# Substitutions in a Minibinder Against a DUF2294 Family Protein

The target is a DUF2294 family protein from a candidate division KSB1 bacterium; the sequence shown may be a single domain of it.

Target sequence: MLAFFFDPAEWSAEMSNSKTNLEQKISALVADFLEQQLGEHAGSVETFLSGNLATVYARDCFSPGEQALASNETDWRLFHQFKSQQFDSVKFLLKERLEEITGCEVCDIVSAIGPNGMRFEVFTLKKNIDN

Starting minibinder, the first reference: SEKEKALKKIKKLFQISTKVLNEKEDELSDDQKSLLETLIGFTKLALIKNGVDDFGGDFDDDDFEDFSEDDLNMDNQEVINKLRLLPSRAMRFL

Predicted complex (target, then binder):
């Protein structure tokens, strides 16, 4: 009778596991993409699925040498331009890989980087994926 | 030291990127030129911040295996794709 489902919190954890598994797969894919295509070793990558949005937050993406270049406004401007151009030149590969694991068309990628080594990537999907 | 090796690689990347921009100007798209100009600026900044004020020199780091003269014969976008990744990898050792 009480084999597994005595506690509503435990039932909620089971319902969330497939969403969490997809979030983890997207995080792993983005971490690999950052390393292979941009040479970045993120300290952590987290993904949050909500409706048709996948929001990826990567931390500690810049090496210490790169972080030193991001330390003032003038140097940051050039560094930001370089990093943005790097990403834009290969973002189609990220789109293709994300479409492969989600089975859903990626309609848009909105990207931002911050001087403390943070990256945000927001993917708009053609349909809801968190079902 | 690893820092000295990284700075030599960054200096070589600066020189190669400048050479590609200068020699292939008529073949490059505006986007490709812009990326090379940014790459040149980035490598120069990294050198300056690490005390390098000599951007010239023709010797040769025969240990620089990441980019060869044969790579210059690739399609222009492939050359640029290779050049833009290498400075970030070298920066890890500064």
């Amino acid at each position: 009778m009480l084999a597994f489902f005595f506690d509503p919190a435990e039932w909620s954890a089971e319902m969330s596991n497939s969403k969490t598994n997809l979030e983890q797969k997207i995080s792993a894919l983005v971490a690999d993409f950052l390393e292979q295509q941009l040479g970045e070793h993120a300290g952590s990558v987290e993904t949050f699925l909500s409706g048709n949005l996948a929001t990826v937050y990567a931390r500690d993406c810049f090496s210490p040498g790169e972080q030193a270049l991001a330390s003032n406004e003038t140097d940051w401007r050039l560094f930001h331009q370089f990093k943005s151009q790097q990403f834009d030149s290969v973002k189609f590969l990220l789109k293709e890989r994300l479409e492969e694991i989600t089975g859903c068309e990626v309609c848009d990628i909105v990207s931002a980087i911050g001087p403390n080594g943070m990256r945000f990537e927001v993917f708009t999907l053609k349909k809801n994926i968190d079902n | 030291s690893e820092k000295e090796k990284a700075l030599k690689k960054i200096k070589k990347l600066f020189q190669i990127s400048t050479k590609v921009l200068n020699e292939k100007e008529d073949e490059l798209s505006d986007d490709q030129k812009s990326l090379l100009e940014t790459l040149i600026g980035f490598t120069k900044l990294a050198l300056i911040k690490n005390g390098v004020d000599d951007f010239g020199g023709d010797f040769d780091d025969d240990d620089f295996e990441d980019f060869s003269e044969d790579d210059l014969n690739m399609d222009n976008q492939e050359v640029i794709n290779k050049l833009r990744l290498l400075p970030s990898r070298a920066m890890r050792f500064l």

All structures and binding outcomes described here were computed from predicted interfaces; none has been measured in the laboratory.

## Leu35→Phe, Leu45→Val and Arg84→Trp

This design combined three substitutions, and its predicted affinity class was compromised relative to the reference. In the reference, Leu35 and Leu45 on binder helix 2 packed against target Gln85 and against Asp75 and Leu78, respectively. Arg84 on helix 4 packed on target Gln86 and Val90 and hydrogen-bonded to Ser89. The model could not place the variant reliably, so its new contacts cannot be read. Tryptophan lacks arginine's charge, which may have hurt at position 84, but the three changes were not separated. The starting design remained the reference.

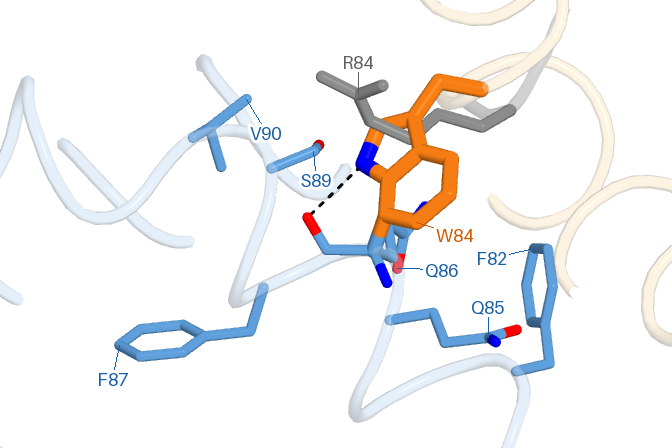
Close-up of Arg84→Trp, with the old side chain in gray, the new one in orange and target residues Phe82, Gln85, Gln86, Phe87, Ser89 and Val90 in blue. Throughout, dashed lines are the polar contacts of just the one model drawn; the text counts only contacts that most of the models share.

## Leu35→Ala, Phe42→Ala and Arg92→Val

This triple substitution was flagged as probably much looser than the reference. Phe42, on helix 2, had packed among target Leu69, Phe79 and Phe82, while Arg92, on helix 4, had lain against His41 and Ser63. Leu35 had touched Gln85. No dependable pose emerged for the variant. All three replacements were smaller than the originals, so lost contact area is a plausible cause, though the loss cannot be assigned to any one of them. The reference stood.

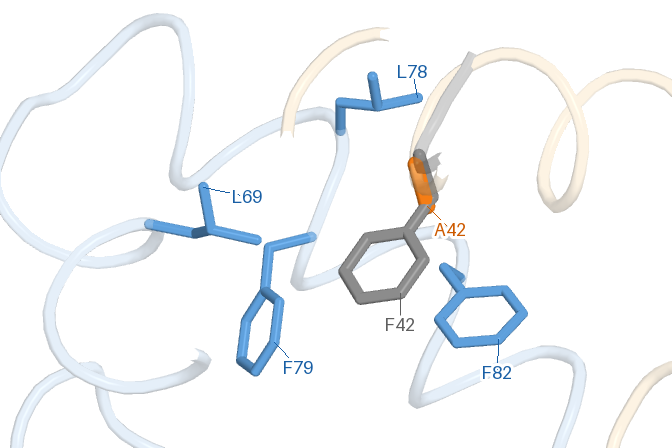
Close-up of Phe42→Ala, laid onto the earlier design's pose, with target residues Leu69, Leu78, Phe79 and Phe82.

## Leu39→Phe, Lys49→Gln and Arg92→Gly

Together, these substitutions were predicted to weaken binding to the target by a large margin. Leu39 on helix 2 had packed on target Phe82. Lys49, further along the same helix, had packed on Leu69 and formed a salt bridge with Asp75. Arg92 had again covered His41 and Ser63. The variant's pose was too uncertain to interpret. Glutamine is polar but uncharged, so it could not have kept the salt bridge; that may have contributed, alongside the other two changes. The reference was unchanged.

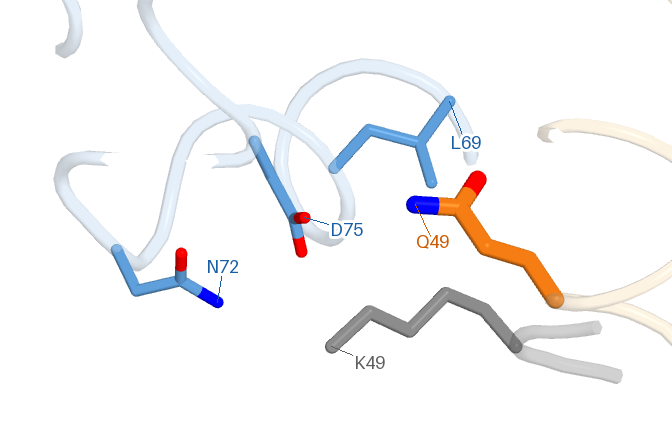
Close-up of Lys49→Gln, laid onto the earlier design's pose, with target residues Leu69, Asn72 and Asp75.

## Ser68→Thr

Predicted affinity class for this single substitution: essentially unaltered. Residue 68 sits in a binder loop and had no lasting contact with the target, either as serine or as threonine. Elsewhere, the modelled binder gained packing of Thr38 on target Gln85 and a hydrogen bond from Arg92 to His41, without a noticeable benefit. A small change away from the interface would be expected to matter little. Serine was retained in the reference.

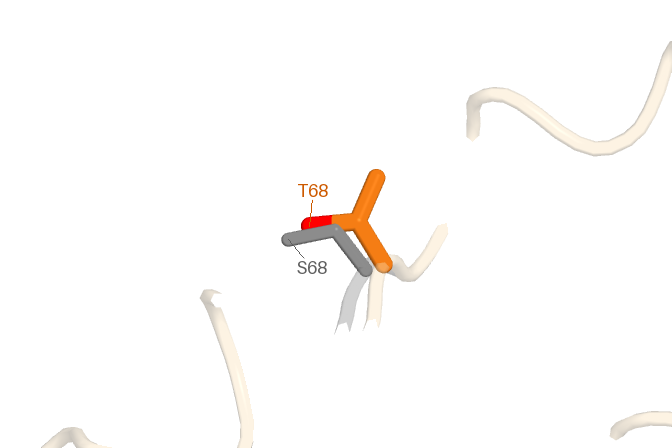
Close-up of Ser68→Thr, with no target residue close enough to be drawn.

## Lys49→Met

This substitution, made alone, was flagged as probably far looser than the reference. Lys49 had combined packing on target Leu69 with a salt bridge to Asp75. Methionine is also long and could in principle cover a leucine, but it carries no charge to pair with the aspartate. The model gave no trustworthy pose, so the loss of that charge pairing is an inference rather than an observed contact change. Lysine stayed in the reference.

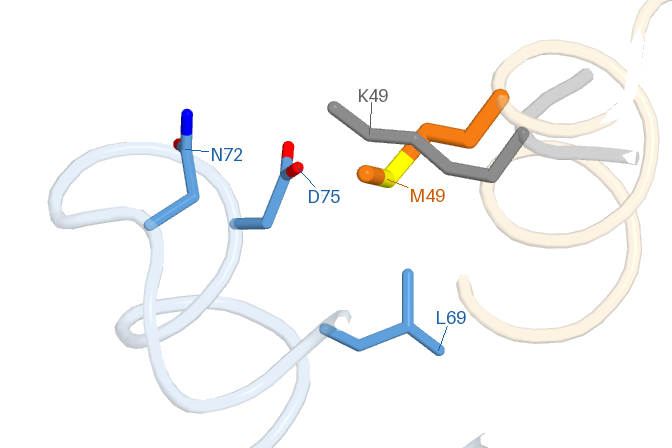
Close-up of Lys49→Met, with target residues Leu69, Asn72 and Asp75.

## Leu35→Gln

This lone substitution was predicted to strengthen binding to the target by a large margin. Leu35 had packed on target Gln85; Gln35 made only slight contact with it. Around it, Thr38 and Asn81 gained packing on Gln85 and Ser89, and Arg84 on Phe82. Against that, Ser34 and Thr38 lost hydrogen bonds to Gln85, and Leu85 lost its packing on Leu38. A polar side chain may suit the polar surface near Gln85 better than leucine, but the mixed contacts do not account for so large a gain. Gln35 was carried forward in the new reference.

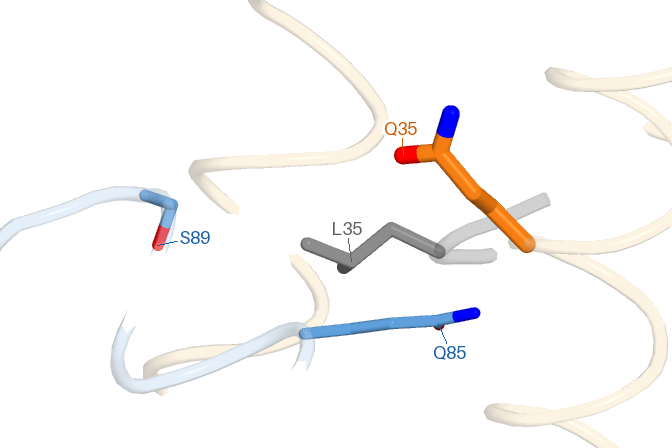
Close-up of Leu35→Gln, with target residues Gln85 and Ser89.

## Leu39→Trp, Lys49→His and Met91→Tyr

With these three substitutions, the predicted affinity class was severely compromised. Trp39 still packed on target Phe82. His49 kept its packing on Leu69 but replaced the salt bridge to Asp75 with a hydrogen bond. Tyr91, on helix 4, kept its backbone hydrogen bond to Ser63 and its packing on Glu66 but lost Leu69. Leu45 also lost Leu78, and Arg84 lost Gln86. The weaker charge pairing at position 49 may have contributed, but the changes were not tested apart. The Gln35 design remained the reference.

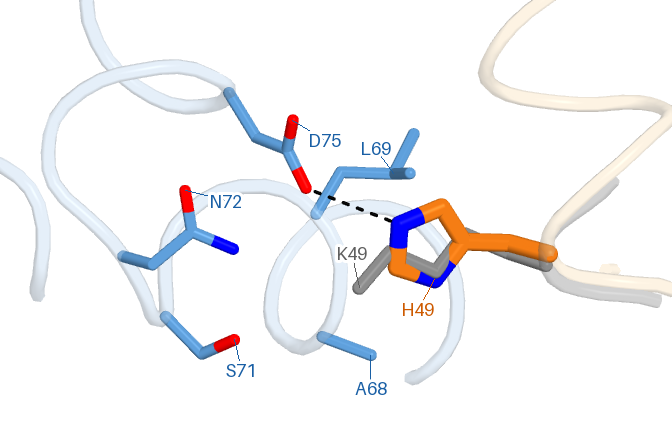
Close-up of Lys49→His, with target residues Ala68, Leu69, Ser71, Asn72 and Asp75.

## Asn81→Leu, Arg84→Asn and Ser88→Thr

This helix 4 combination was flagged as probably indistinguishable from the reference. Leu81 packed on target Ser89, as Asn81 had. Asn84 gave up Arg84's packing on Phe82 but kept its hydrogen bond to Gln85 and its backbone hydrogen bond to Gln86. Thr88 exchanged a hydrogen bond to the backbone of Leu38 for bonds to Glu66 and Lys83, while keeping Gln86. Gln35 and Arg89 also gained contacts, with Gln85 and Gly39. The retained polar contacts may explain the even result. None of the three substitutions was adopted.

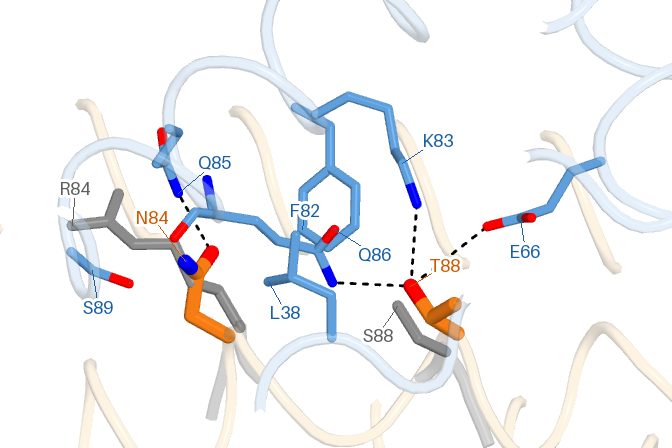
Close-up of Arg84→Asn and Ser88→Thr, with target residues Leu38, Glu66, Phe82, Lys83, Gln85, Gln86 and Ser89.

## Gln35→Trp, Phe42→Val and Lys49→Phe

These three helix 2 substitutions were together predicted to weaken binding to the target substantially. Trp35 packed on target Phe82 and Gln85, more contact than Gln35 had made. Val42 kept Phe79 and Phe82 and reached Leu78, but lost Leu69. Phe49 packed on Ala68 and Leu69 without the salt bridge to Asp75. Ser34 and Thr38 gained hydrogen bonds to Gln85, which did not rescue the design. The missing charge at position 49 is a likely contributor, though not an isolated one. The reference was kept.

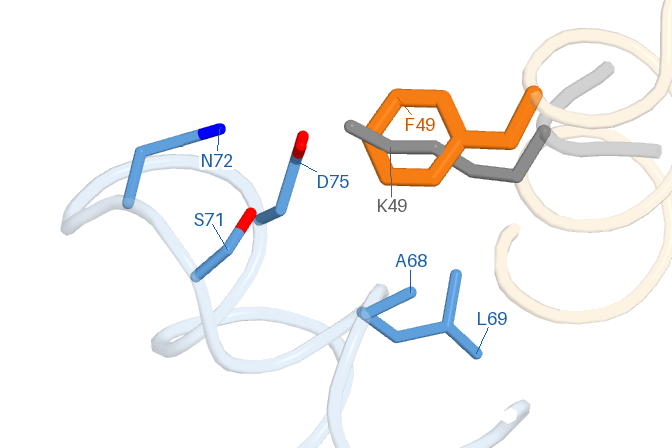
Close-up of Lys49→Phe, with target residues Ala68, Leu69, Ser71, Asn72 and Asp75.

## Gly41→Ala

Predicted affinity class for this substitution: unaltered. Gly41, on helix 2, had only grazed target Leu78; Ala41 packed on it. At the same time, Arg84 lost its hydrogen bond to Gln85. Alanine's methyl group is small, so a modest effect is unsurprising. Glycine remained in the reference.

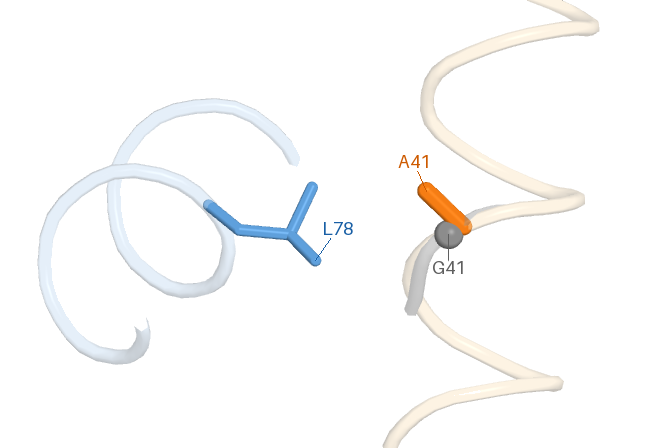
Close-up of Gly41→Ala, with target residue Leu78.

## Ile48→Lys

This substitution was flagged as probably indistinguishable from the reference. Position 48 lies on helix 2 but had no steady contact with the target, and the lysine found none either. With no partner on the target, the added charge would be expected to have little effect on the interface. Isoleucine remained in the reference.

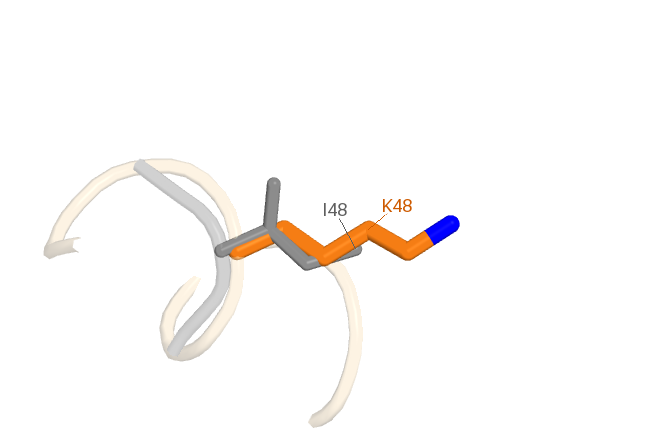
Close-up of Ile48→Lys, with no target residue close enough to be drawn.

## Gly41→Ala, Ile48→Lys and Pro87→Ala

Combined, these substitutions were predicted to strengthen binding to the target, a plain gain. Ala41 packed on target Leu78, and Lys48 remained without a contact. Ala87, on helix 4, lost the packing on Phe82 that Pro87 had made. Gln35 gained packing on Gln85 and a hydrogen bond to Ser89, and Ser34 gained a hydrogen bond to Gln85. Several contacts were lost elsewhere, including Leu45 with Leu69. The first two substitutions had been neutral alone, but Pro87→Ala was never tested by itself, so the gain belongs to the set. All three joined Gln35 in the new reference.

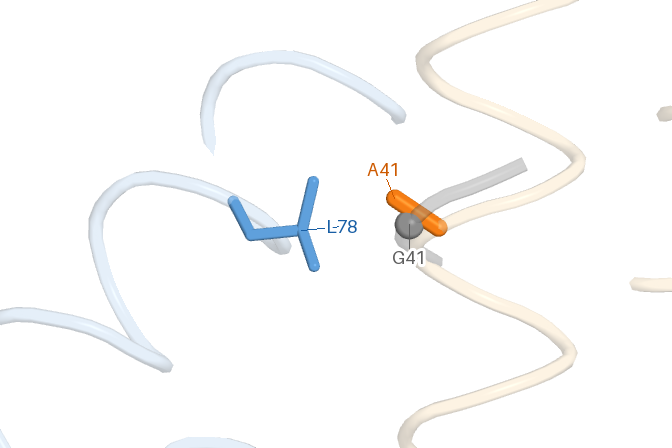
Close-up of Gly41→Ala, with target residue Leu78.

## Phe42→Tyr

For this single substitution, the predicted affinity class was severely compromised. Phe42 had packed on target Leu69, Phe79 and Phe82. Tyrosine keeps the aromatic ring but adds a polar hydroxyl, which may be poorly suited to such greasy surroundings. The model settled on no reliable pose, so this remains an inference. Phenylalanine was retained.

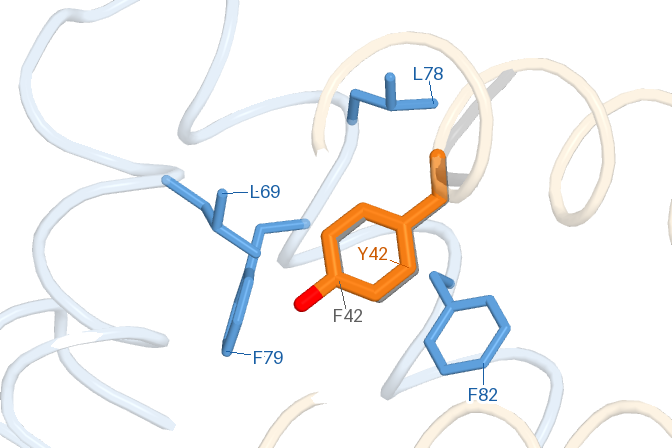
Close-up of Phe42→Tyr, laid onto the earlier design's pose, with target residues Leu69, Leu78, Phe79 and Phe82.

## Phe42→Ala

This substitution was flagged as probably much looser than the reference. It replaced the same helix 2 phenylalanine, with its packing on target Leu69, Phe79 and Phe82, by a far smaller side chain. Again the pose was not dependable. Alanine is nonpolar but probably too small to fill the space among those residues. The reference kept Phe42.

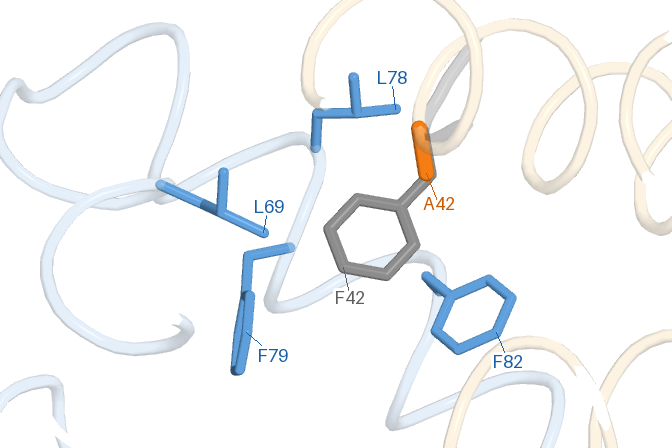
Close-up of Phe42→Ala, laid onto the earlier design's pose, with target residues Leu69, Leu78, Phe79 and Phe82.

## Ser34→Tyr

This substitution was predicted to leave binding to the target about unchanged. Ser34, on helix 2, had hydrogen-bonded to target Gln85. Tyr34 instead hydrogen-bonded to Gln81 and packed on it. One polar partner was exchanged for another, which may be why the larger side chain brought no clear advantage. Serine stayed in the reference.

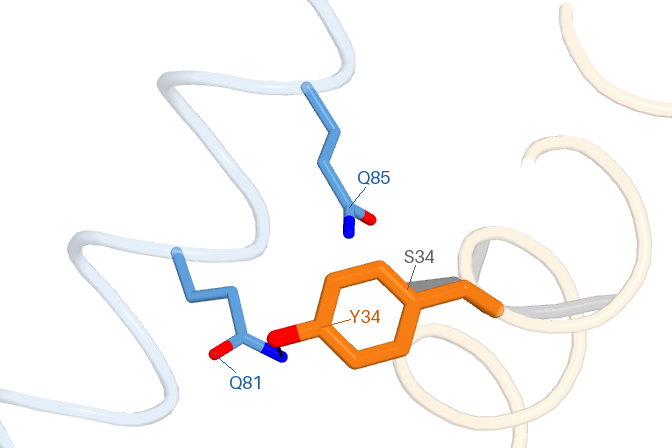
Close-up of Ser34→Tyr, with target residues Gln81 and Gln85.

## Arg84→Glu

Predicted affinity class for this charge reversal: unaltered. Glu84 kept Arg84's packing on target Phe82 and Gln86 but lost the hydrogen bonds to Ser89 and to the backbone of Gln85. Elsewhere, Asn81 gained a hydrogen bond to Ser89 and Leu85 packed on Gln36, while Gln77 lost its bond to Ser89 and Thr38 its packing on Gln85. These gains may have offset the losses. Arginine was kept.

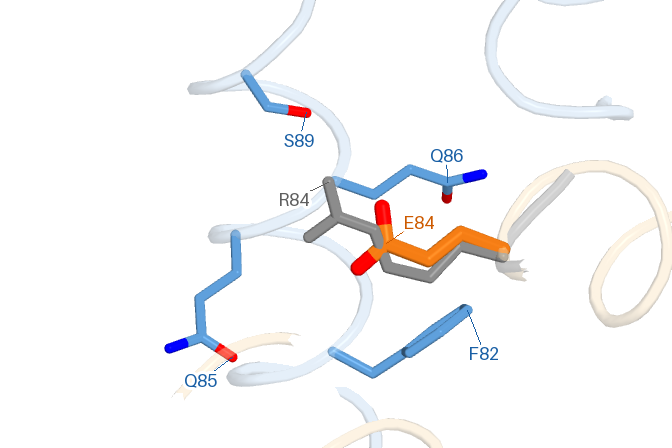
Close-up of Arg84→Glu, with target residues Phe82, Gln85, Gln86 and Ser89.

## Leu39→Ala

This substitution was flagged as probably indistinguishable from the reference. Despite its smaller size, Ala39 still packed on target Phe82, as Leu39 had. Phe42 gained packing on Leu78, Ser88 a hydrogen bond to Lys83, and Leu94 packing on Gly65. The preserved contact with Phe82 fits the neutral prediction. The reference kept its leucine.

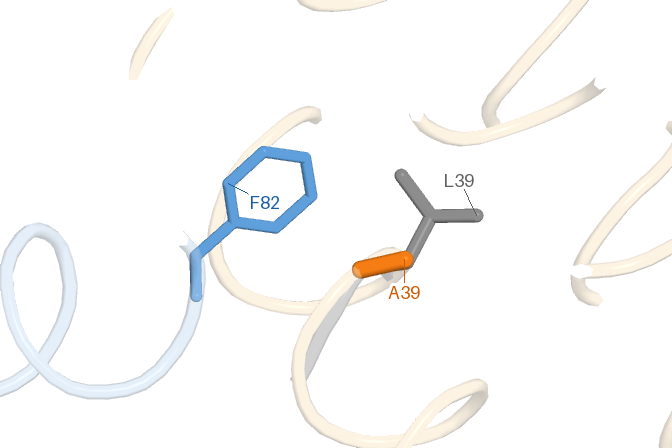
Close-up of Leu39→Ala, with target residue Phe82.

## The Final Design

The best design overall was the last reference, carrying Leu35→Gln, Gly41→Ala, Ile48→Lys and Pro87→Ala. Its binding was predicted to be far stronger than that of the starting design.

Final sequence: SEKEKALKKIKKLFQISTKVLNEKEDELSDDQKSQLETLIAFTKLALKKNGVDDFGGDFDDDDFEDFSEDDLNMDNQEVINKLRLLASRAMRFL

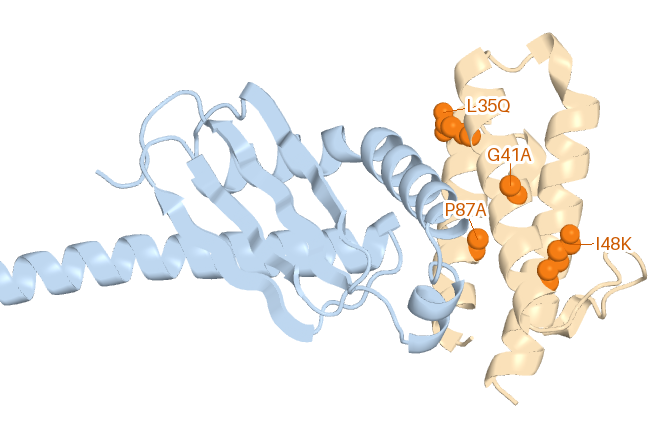
The whole final complex, with the target in pale blue, the binder in pale orange and the side chains that differ from the start as orange spheres.

## What This Target Wants from a Binder

The predictions favor a helix that presents a greasy center flanked by charged and polar side chains. Position 42 carries the center and wants phenylalanine, against target Leu69, Phe79 and Phe82: tyrosine and alanine each failed there alone, and valine appeared only in a weaker combination. Position 49 wants lysine, which packs on Leu69 and pairs with Asp75. Methionine alone was predicted to be much weaker, and glutamine, histidine and phenylalanine all occurred in weaker combinations.

At position 35, near target Gln85 and Ser89, glutamine was strongly favored over leucine. Phenylalanine, alanine and tryptophan appeared there only in losing groups, so their own effects are unresolved. Position 39 tolerated alanine against Phe82, and larger aromatics there were never tested alone.

Helix 4 looks more forgiving at position 84, where glutamate was neutral alone and asparagine was neutral in a group. Arg92 contacts His41 and Glu66 in the final model and is prudent to keep, although its replacements were tested only in combinations. Above all, the predictions advise against removing the charge at position 49, or either shrinking the side chain at position 42 or making it more polar.